# Side-chain edits in a minibinder against UPF0102 protein A2Y22_02445

The site on UPF0102 protein A2Y22_02445, from Eubacteriales, posed a mixed chemical problem. Lysines and an arginine lay among aromatic and aliphatic side chains, so a binder had to cover nonpolar surface while accommodating positive charge.

The target sequence, possibly one domain of the protein, was: MNKRKIGGEAEEVAAKYLESKGYKIVEKNYNCSFGEIDIIARKDGFFIFIEVKYRRDLSYGYPVEAVTYSKQKVIRKVATLYIKHKNLIFEKNFRFDVVGILGELEFPTISLIENAF

The starting design, a helical minibinder of 85 residues, was: VRERLERIAEEFIRRARRSKDIEDWIDFLFKYLFALWEDDDDDDENDDYAFELLLEFLSFFREYMRSGRSEEDIEEFLRRWLRRR

Folding the sequences together gives this model.
């Protein structure tokens, strides 16, 4: 099975979950030369950058544990470029969330860590 | 790399003294932040350092735009902000 197709399905599962939690999705799959951000959303006065991690099983650890220091640094760089590009300098609150998805995408276990890093 | 950051910072302070052009400040802010990321010689476990600097600048910027306060406040902020590497 194509990893890119599974990743896209996992991100859609995450987006629907986030909407069910009151998030307003702004953009998906933002890319630049520094890297990418999976989901960008708003909730409760926050502008939120979201990393989606998917594991079919626990052989690679829990999904939320997979965001390394190096990946966090990349996400912060991309977020800074996004803020400049989209002219978000007047937004007051930004944060980084992680959505972990475990199991089959038809019956996923989903966890959300707000302000994860 | 460090010398580049210092030259950028000195130019920022000089421009802030002469001009209240918001777009110049924003352009310089991002120029400094991206230069800071290119200067990654040391392993710094604080991976949100540049982003924290961004948020601090934006907080000061929003208050300055609301109040229109003194140029001395701006220069003192910039000197403190630029030292937080």
């Amino acid at each position: 099975m194509n990893k890119r197709k599974i990743g896209g399905e996992a991100e859609e599962v995450a987006a629907k979950y986030l909407e069910s939690k009151g998030y307003k999705i702004v953009e998906k799959n933002y890319n630049c030369s520094f890297g990418e951000i999976d989901i960008i959303a708003r909730k409760d006065g926050f502008f939120i950058f979201i990393e989606v991690k998917y594991r079919r099983d626990l052989s690679y650890g829990y999904p939320v544990e997979a965001v390394t220091y190096s990946k966090q640094k990349v996400i912060r760089k991309v977020a800074t470029l996004y803020i400049k590009h989209k002219n978000l300098i007047f937004e007051k609150n930004f944060r980084f969330d992680v959505v972990g998805i475990l199991g089959e995408l038809e019956f996923p276990t989903i966890s959300l860590i707000e302000n994860a890093f | 790399v460090r010398e580049r950051l210092e030259r950028i910072a000195e130019e920022f302070i000089r421009r802030a003294r002469r001009s209240k052009d918001i777009e110049d400040w924003i352009d310089f802010l991002f120029k400094y932040l991206f230069a800071l990321w290119e200067d990654d010689d040391d392993d710094d476990e604080n991976d949100d350092y540049a982003f924290e600097l961004l948020l601090e600048f934006l907080s000061f910027f929003r208050e300055y735009m609301r109040s229109g306060r003194s140029e001395e406040d701006i220069e003192e902020f910039l000197r403190r902000w630029l030292r937080r590497r």

All structures and binding effects described here were computed, and none was measured. Each design was made from, and compared with, the best one so far, called the reference. Edits always refer to the binder.

## 1. Positions 33 and 62

When leucine 33 to methionine and arginine 62 to lysine were introduced, predicted binding weakened, and the starting design remained the reference. Arg62 had lain against target Phe90 and Lys92 and hydrogen-bonded to the backbone of Glu91, whereas Leu33 only grazed target Thr80. The variant could not be placed reliably. Lysine kept the charge but lacked the flat guanidinium group, which may have mattered.

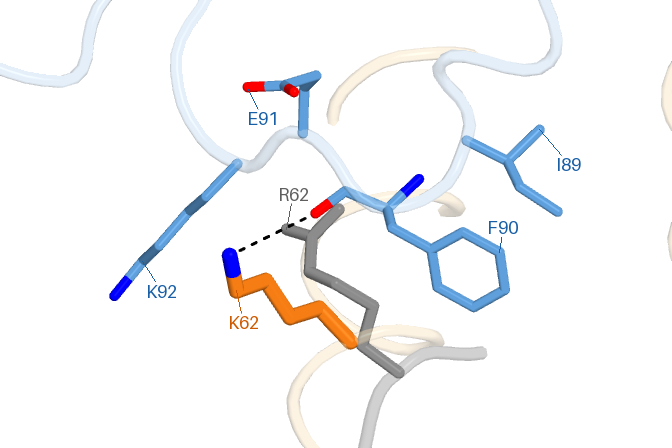
Arginine 62 to lysine near target Ile89, Phe90, Glu91 and Lys92, with the old side chain gray, the new one orange and the target blue. Here and below, any dashes link polar atoms that lie close in one sampled model; only those that persist from model to model count as bonds in the text.

## 2. Positions 30 and 34

With phenylalanine 30 to isoleucine and phenylalanine 34 to tryptophan in place, predicted binding was far weaker than for the reference. The original rings had covered target Thr80 and Lys84, and target Phe34 and Leu81, respectively. No dependable complex emerged. Losing the first ring or enlarging the second could have spoiled the fit.

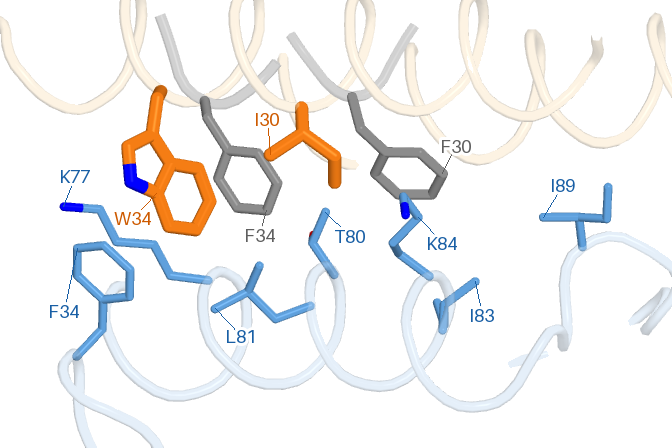
Phenylalanine 30 to isoleucine and phenylalanine 34 to tryptophan near target Phe34, Thr80, Leu81 and Lys84.

## 3. Positions 33 and 62

Leucine 33 to alanine with arginine 62 to histidine had an unfavorable predicted effect. The binding geometry was uncertain, but the shorter histidine may have been unable to reach the backbone of target Glu91. As in design 1, the accompanying edit at position 33 prevented a firm attribution.

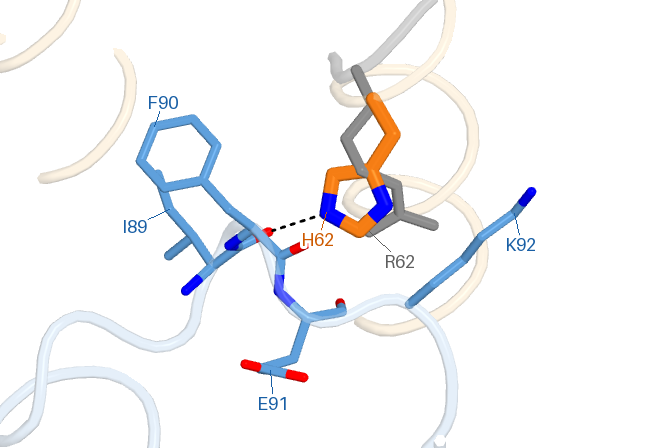
Arginine 62 to histidine beside target Ile89, Phe90, Glu91 and Lys92.

## 4. Positions 30, 47 and 58

When phenylalanine 30 to asparagine, aspartate 47 to leucine and leucine 58 to methionine were introduced, predicted binding fell sharply. Asp47 had only brushed target Tyr69 and Lys73, and Leu58 had met target Ile89. The new contacts could not be established, although a small polar asparagine seemed a poor substitute for the ring covering target Thr80 and Lys84.

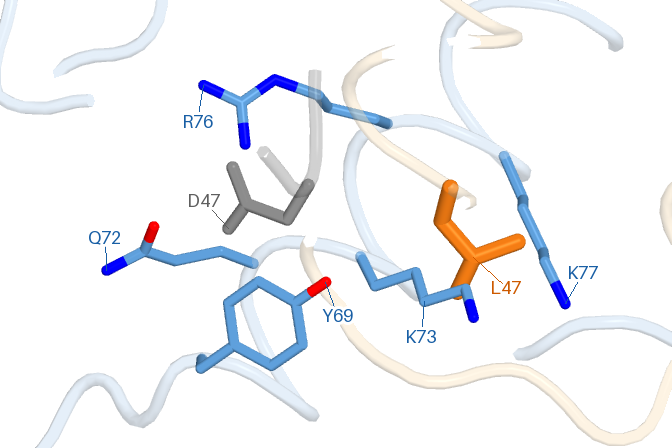
Aspartate 47 to leucine, overlaid on the reference pose, near target Tyr69, Lys73 and Arg76.

## 5. Positions 30, 47 and 65

With phenylalanine 30 to tyrosine, aspartate 47 to serine and methionine 65 to isoleucine, predicted binding was stronger, and this design became the reference. Tyr30 preserved the ring contacts and added hydrogen bonding to the backbone of target Thr80 and Lys84. Ser47 settled against target Lys73, Ile65 lightly touched target Phe90, and binder Asp27 gained a salt bridge to Lys84. The added hydroxyl on the ring plausibly helped, but was not tested alone.

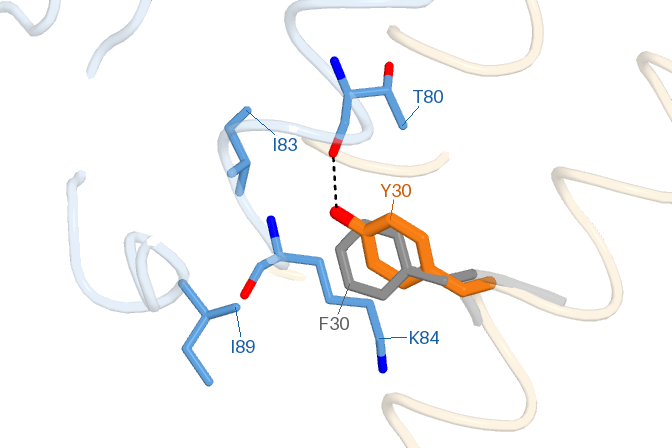
Phenylalanine 30 to tyrosine beside target Thr80, Ile83, Lys84 and Ile89.

## 6. Positions 40 and 51

Aspartate 40 to asparagine with phenylalanine 51 to glutamine was predicted to be strongly unfavorable. Asp40 had formed a salt bridge with target Lys73, and Phe51 had nestled among target Ala79, Thr80, Ile83 and Phe96. The model found no trustworthy arrangement, consistent with removing a complementary charge and putting an amide into a hydrophobic patch.

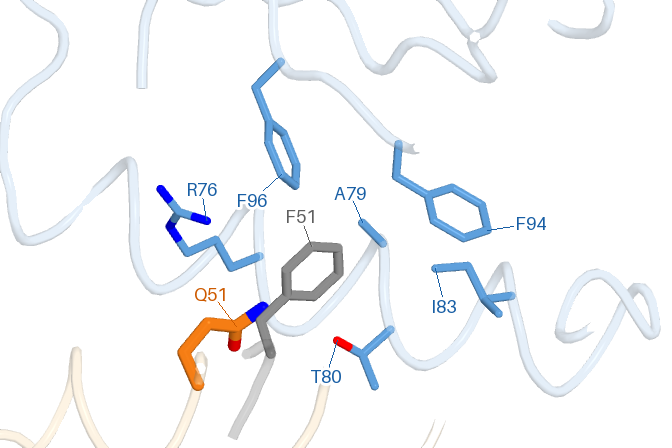
Phenylalanine 51 to glutamine among target Ala79, Ile83, Phe94 and Phe96.

## 7. Positions 33 and 48

When leucine 33 to isoleucine and aspartate 48 to arginine were introduced, predicted binding improved, and both edits were carried forward. Ile33 made firmer contact with target Thr80, and binder Leu54 reached target Ile83. Arg48, however, gave up a hydrogen bond to target Tyr69 and a salt bridge to target Arg76, lying against that arginine despite their like charges. Arginines can stack, but the contacts did not clearly explain the gain.

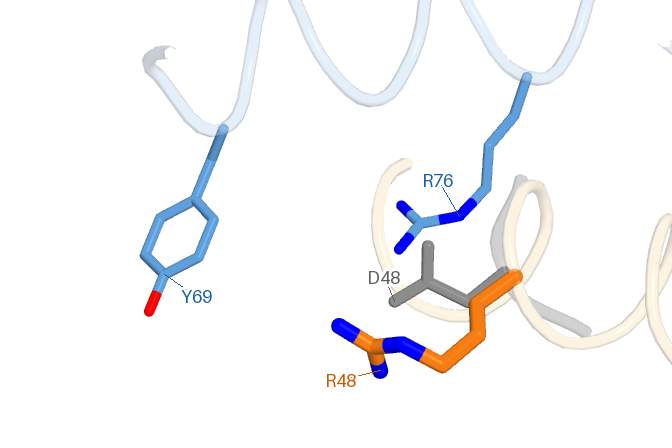
Aspartate 48 to arginine beside target Tyr69 and Arg76.

## 8. Positions 37, 38 and 58

With tryptophan 37 to methionine, glutamate 38 to aspartate and leucine 58 to methionine, predicted binding was stronger, giving a new reference. Met37 lay along target Arg76, Lys77 and Thr80, relinquishing the tryptophan's contacts with target Phe34 and Leu81. Asp38 formed a salt bridge to target Lys77 that glutamate had not, and Met58 extended beyond target Ile89 to Ile83 and Phe94. These gains apparently outweighed losing the Asp27 salt bridge and Tyr30's contacts with target Thr80.

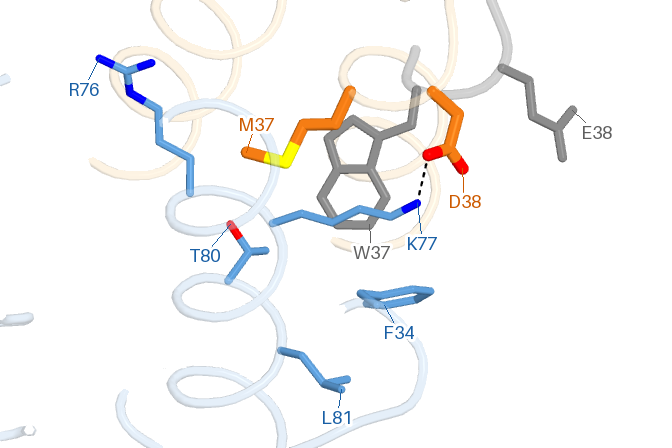
Tryptophan 37 to methionine and glutamate 38 to aspartate near target Arg76, Lys77 and Thr80.

## 9. Positions 39 and 60

Aspartate 39 to glutamate with phenylalanine 60 to alanine had an unfavorable predicted effect. Neither position touched the target consistently before or after, so the cause was probably indirect. Removing the ring may have loosened the binder's own core; elsewhere, binder Asp41 lost its backbone hydrogen bond to target Lys73.

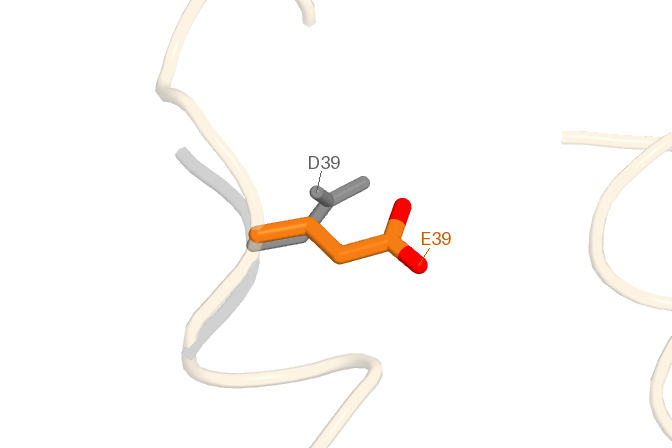
Aspartate 39 to glutamate, with no target residue close enough to be drawn.

## 10. Positions 34 and 51

When phenylalanine 34 to asparagine and phenylalanine 51 to histidine were introduced, predicted binding weakened greatly. The first ring had contacted target Phe34, Lys77, Thr80 and Leu81, and the second target Ile83, Phe94 and Phe96. The resulting complex was too uncertain to interpret, but both edits brought polar groups to largely nonpolar surfaces.

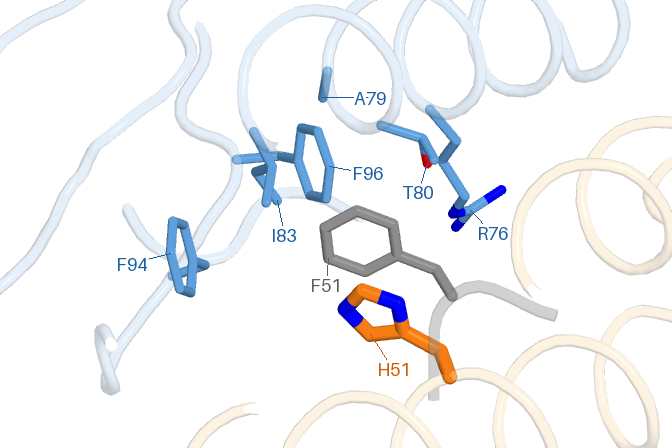
Phenylalanine 51 to histidine, overlaid on the reference pose, near target Ile83, Phe94 and Phe96.

## 11. Positions 34, 44, 78 and 80

With phenylalanine 34 to leucine, aspartate 44 to proline, leucine 78 to phenylalanine and arginine 80 to alanine, predicted binding was stronger, and all four edits were kept. Leu34 retained the ring's partners, suggesting that aromaticity was unnecessary there. Pro44 stayed against target Tyr69 and may have stiffened its loop, while binder Asp38 gained a salt bridge to target Lys73. The other two edits lay away from the interface.

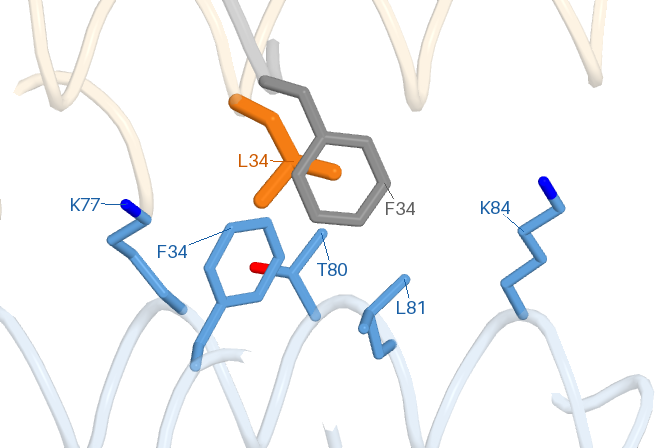
Phenylalanine 34 to leucine near target Phe34, Lys77, Thr80 and Leu81.

## 12. Positions 37 and 72

Methionine 37 to isoleucine with glutamate 72 to proline was predicted to be highly unfavorable. Ile37 still met target Arg76 and Lys77, but a backbone hydrogen bond to target Lys73 gave way to simple contact. Binder Tyr30 and Ile65 lost target Ile89 and Phe90, respectively. Although Pro72 lay outside the interface, it may have distorted the fourth helix, since proline cannot donate a backbone hydrogen bond.

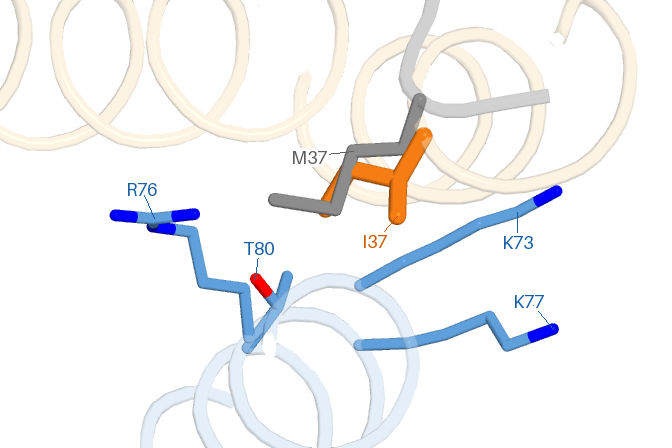
Methionine 37 to isoleucine beside target Lys73, Arg76, Lys77 and Thr80.

## 13. Positions 15, 37, 44 and 58

When arginine 15 to lysine, methionine 37 to leucine, proline 44 to glutamate and methionine 58 to leucine were introduced, predicted binding weakened. Lys15 was clear of the target, Glu44 still met target Tyr69, and Leu37 lacked the backbone hydrogen bond to target Lys73. Leu58 kept target Ile89 but lost Ile83 and Phe94. This reversed a change seen in design 8, suggesting that methionine's longer reach was useful.

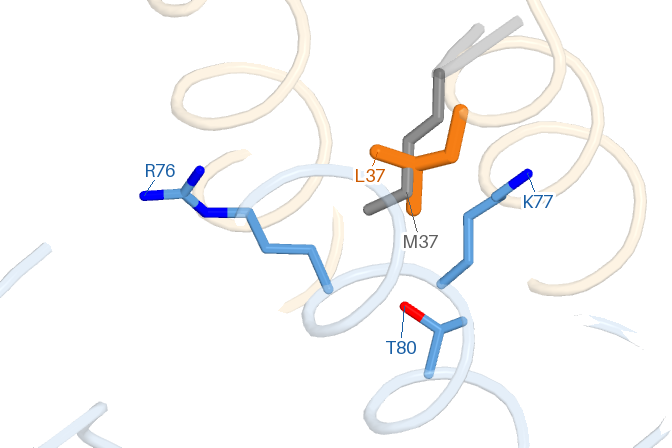
Methionine 37 to leucine beside target Arg76, Lys77 and Thr80.

## 14. Positions 1 and 33

With valine 1 to serine and isoleucine 33 to serine, predicted binding was stronger, and this design became the reference. Neither serine engaged the target, and Ile33 had by then only skimmed target Thr80. Binder Arg62 gained contact and a backbone hydrogen bond with target Ile89, but that had also occurred in design 13, so the improvement remained unexplained. Tolerance of serine at position 33 pointed to Arg62 as the likelier loss in designs 1 and 3.

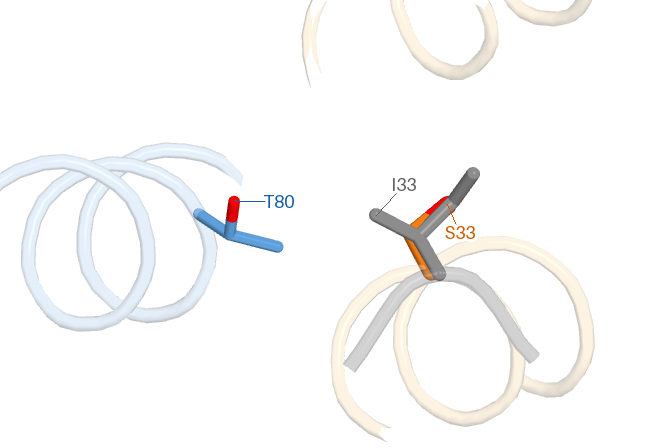
Isoleucine 33 to serine near target Thr80.

## 15. Positions 55 and 61

Leucine 55 to proline with phenylalanine 61 to methionine had a strongly unfavorable predicted effect. Pro55 lost target Phe94 and only grazed Lys92, while Met61 no longer held target Ile89. Binder Met58 also withdrew from target Ile83 and Phe94, as might be expected if proline had bent the third helix.

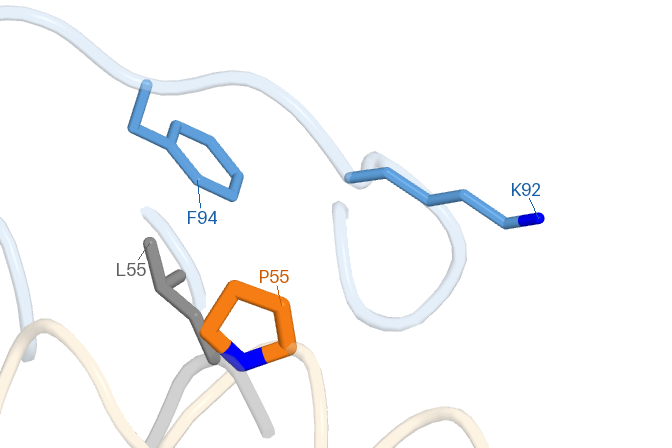
Leucine 55 to proline near target Lys92 and Phe94.

## 16. Positions 37, 47, 48 and 51

When methionine 37 to phenylalanine, serine 47 to threonine, arginine 48 to leucine and phenylalanine 51 to leucine were introduced, predicted binding dropped steeply. All four original residues had contacted target Arg76, Ser47 through a hydrogen bond. No credible placement was obtained. Leucine may have underfilled the patch formed by target Ile83, Phe94 and Phe96, although the other edits could have contributed.

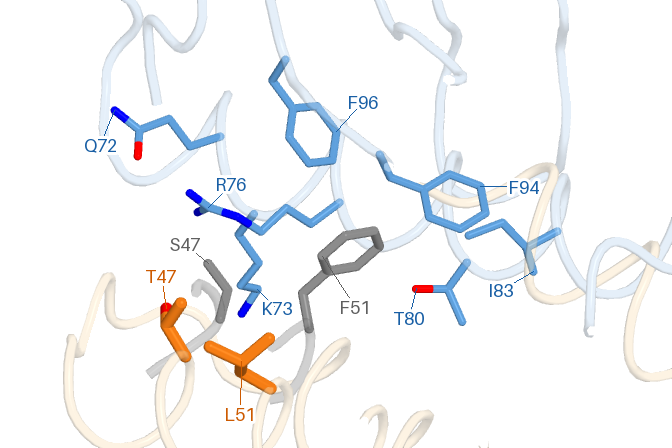
Phenylalanine 51 to leucine and serine 47 to threonine, overlaid on the reference pose, near target Lys73, Arg76, Ile83, Phe94 and Phe96.

## 17. Positions 37, 41, 55 and 66

With methionine 37 to leucine, aspartate 41 to proline, leucine 55 to serine and arginine 66 to tyrosine, predicted binding was far weaker. Met37 had rested on target Arg76 and Lys77, and Arg66 on target Phe90. The variant's pose was unresolved. Removing the Asp41 salt bridge to target Lys73 and the Leu55 cover over target Phe94 were both plausible causes.

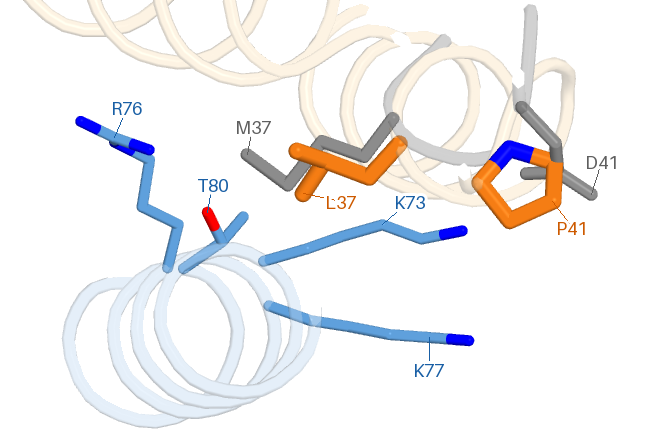
Methionine 37 to leucine and aspartate 41 to proline near target Lys73, Arg76 and Lys77.

## The final design and what the target favored

Design 14, which accumulated the edits of designs 5, 7, 8 and 11, was the best overall. It had a confidently modelled interface and was predicted to bind far better than the starting design.

Its sequence was: SRERLERIAEEFIRRARRSKDIEDWIDFLYKYSLALMDDDDDDPENSRYAFELLLEFMSFFREYIRSGRSEEDIEEFFRAWLRRR

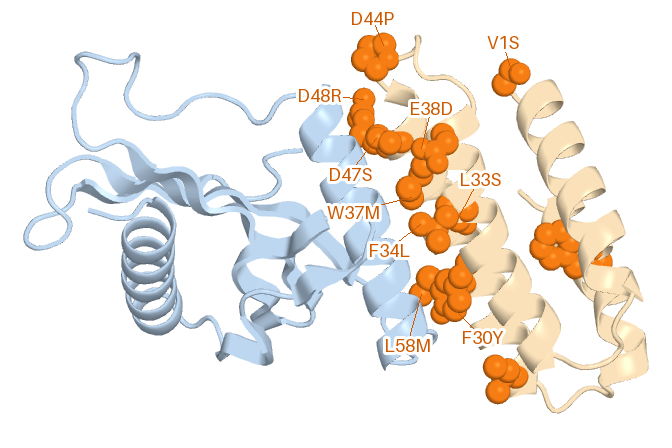
The final complex, with the target pale blue, the binder pale orange and side chains that differ from the start as orange spheres.

The predictions favored a hydrophobic center, although edits came in groups and individual preferences remained inferences. Binder Phe51, Leu55, Met58 and Phe61 together covered target Ile83, Ile89, Phe94 and Phe96, with a phenyl ring preferred at 51 and a long, flexible chain at 58. The neighboring helix supplied an aromatic residue at 30, a moderately sized hydrophobe at 34 and methionine at 37 along target Arg76 and Lys77.

Around this center, the predictions favored binder aspartates at 27, 38 and 41 facing target Lys84, Lys77 and Lys73, serine at 47 beside target Arg76, and arginine at 62 to reach the backbone of the target's Ile89–Glu91 loop. Charge matching was not absolute, since binder Arg48 was tolerated beside target Arg76. Designs fared worse in the predictions when they put amides or histidine in place of the interface rings, removed the ring at 60, or introduced proline within a helix.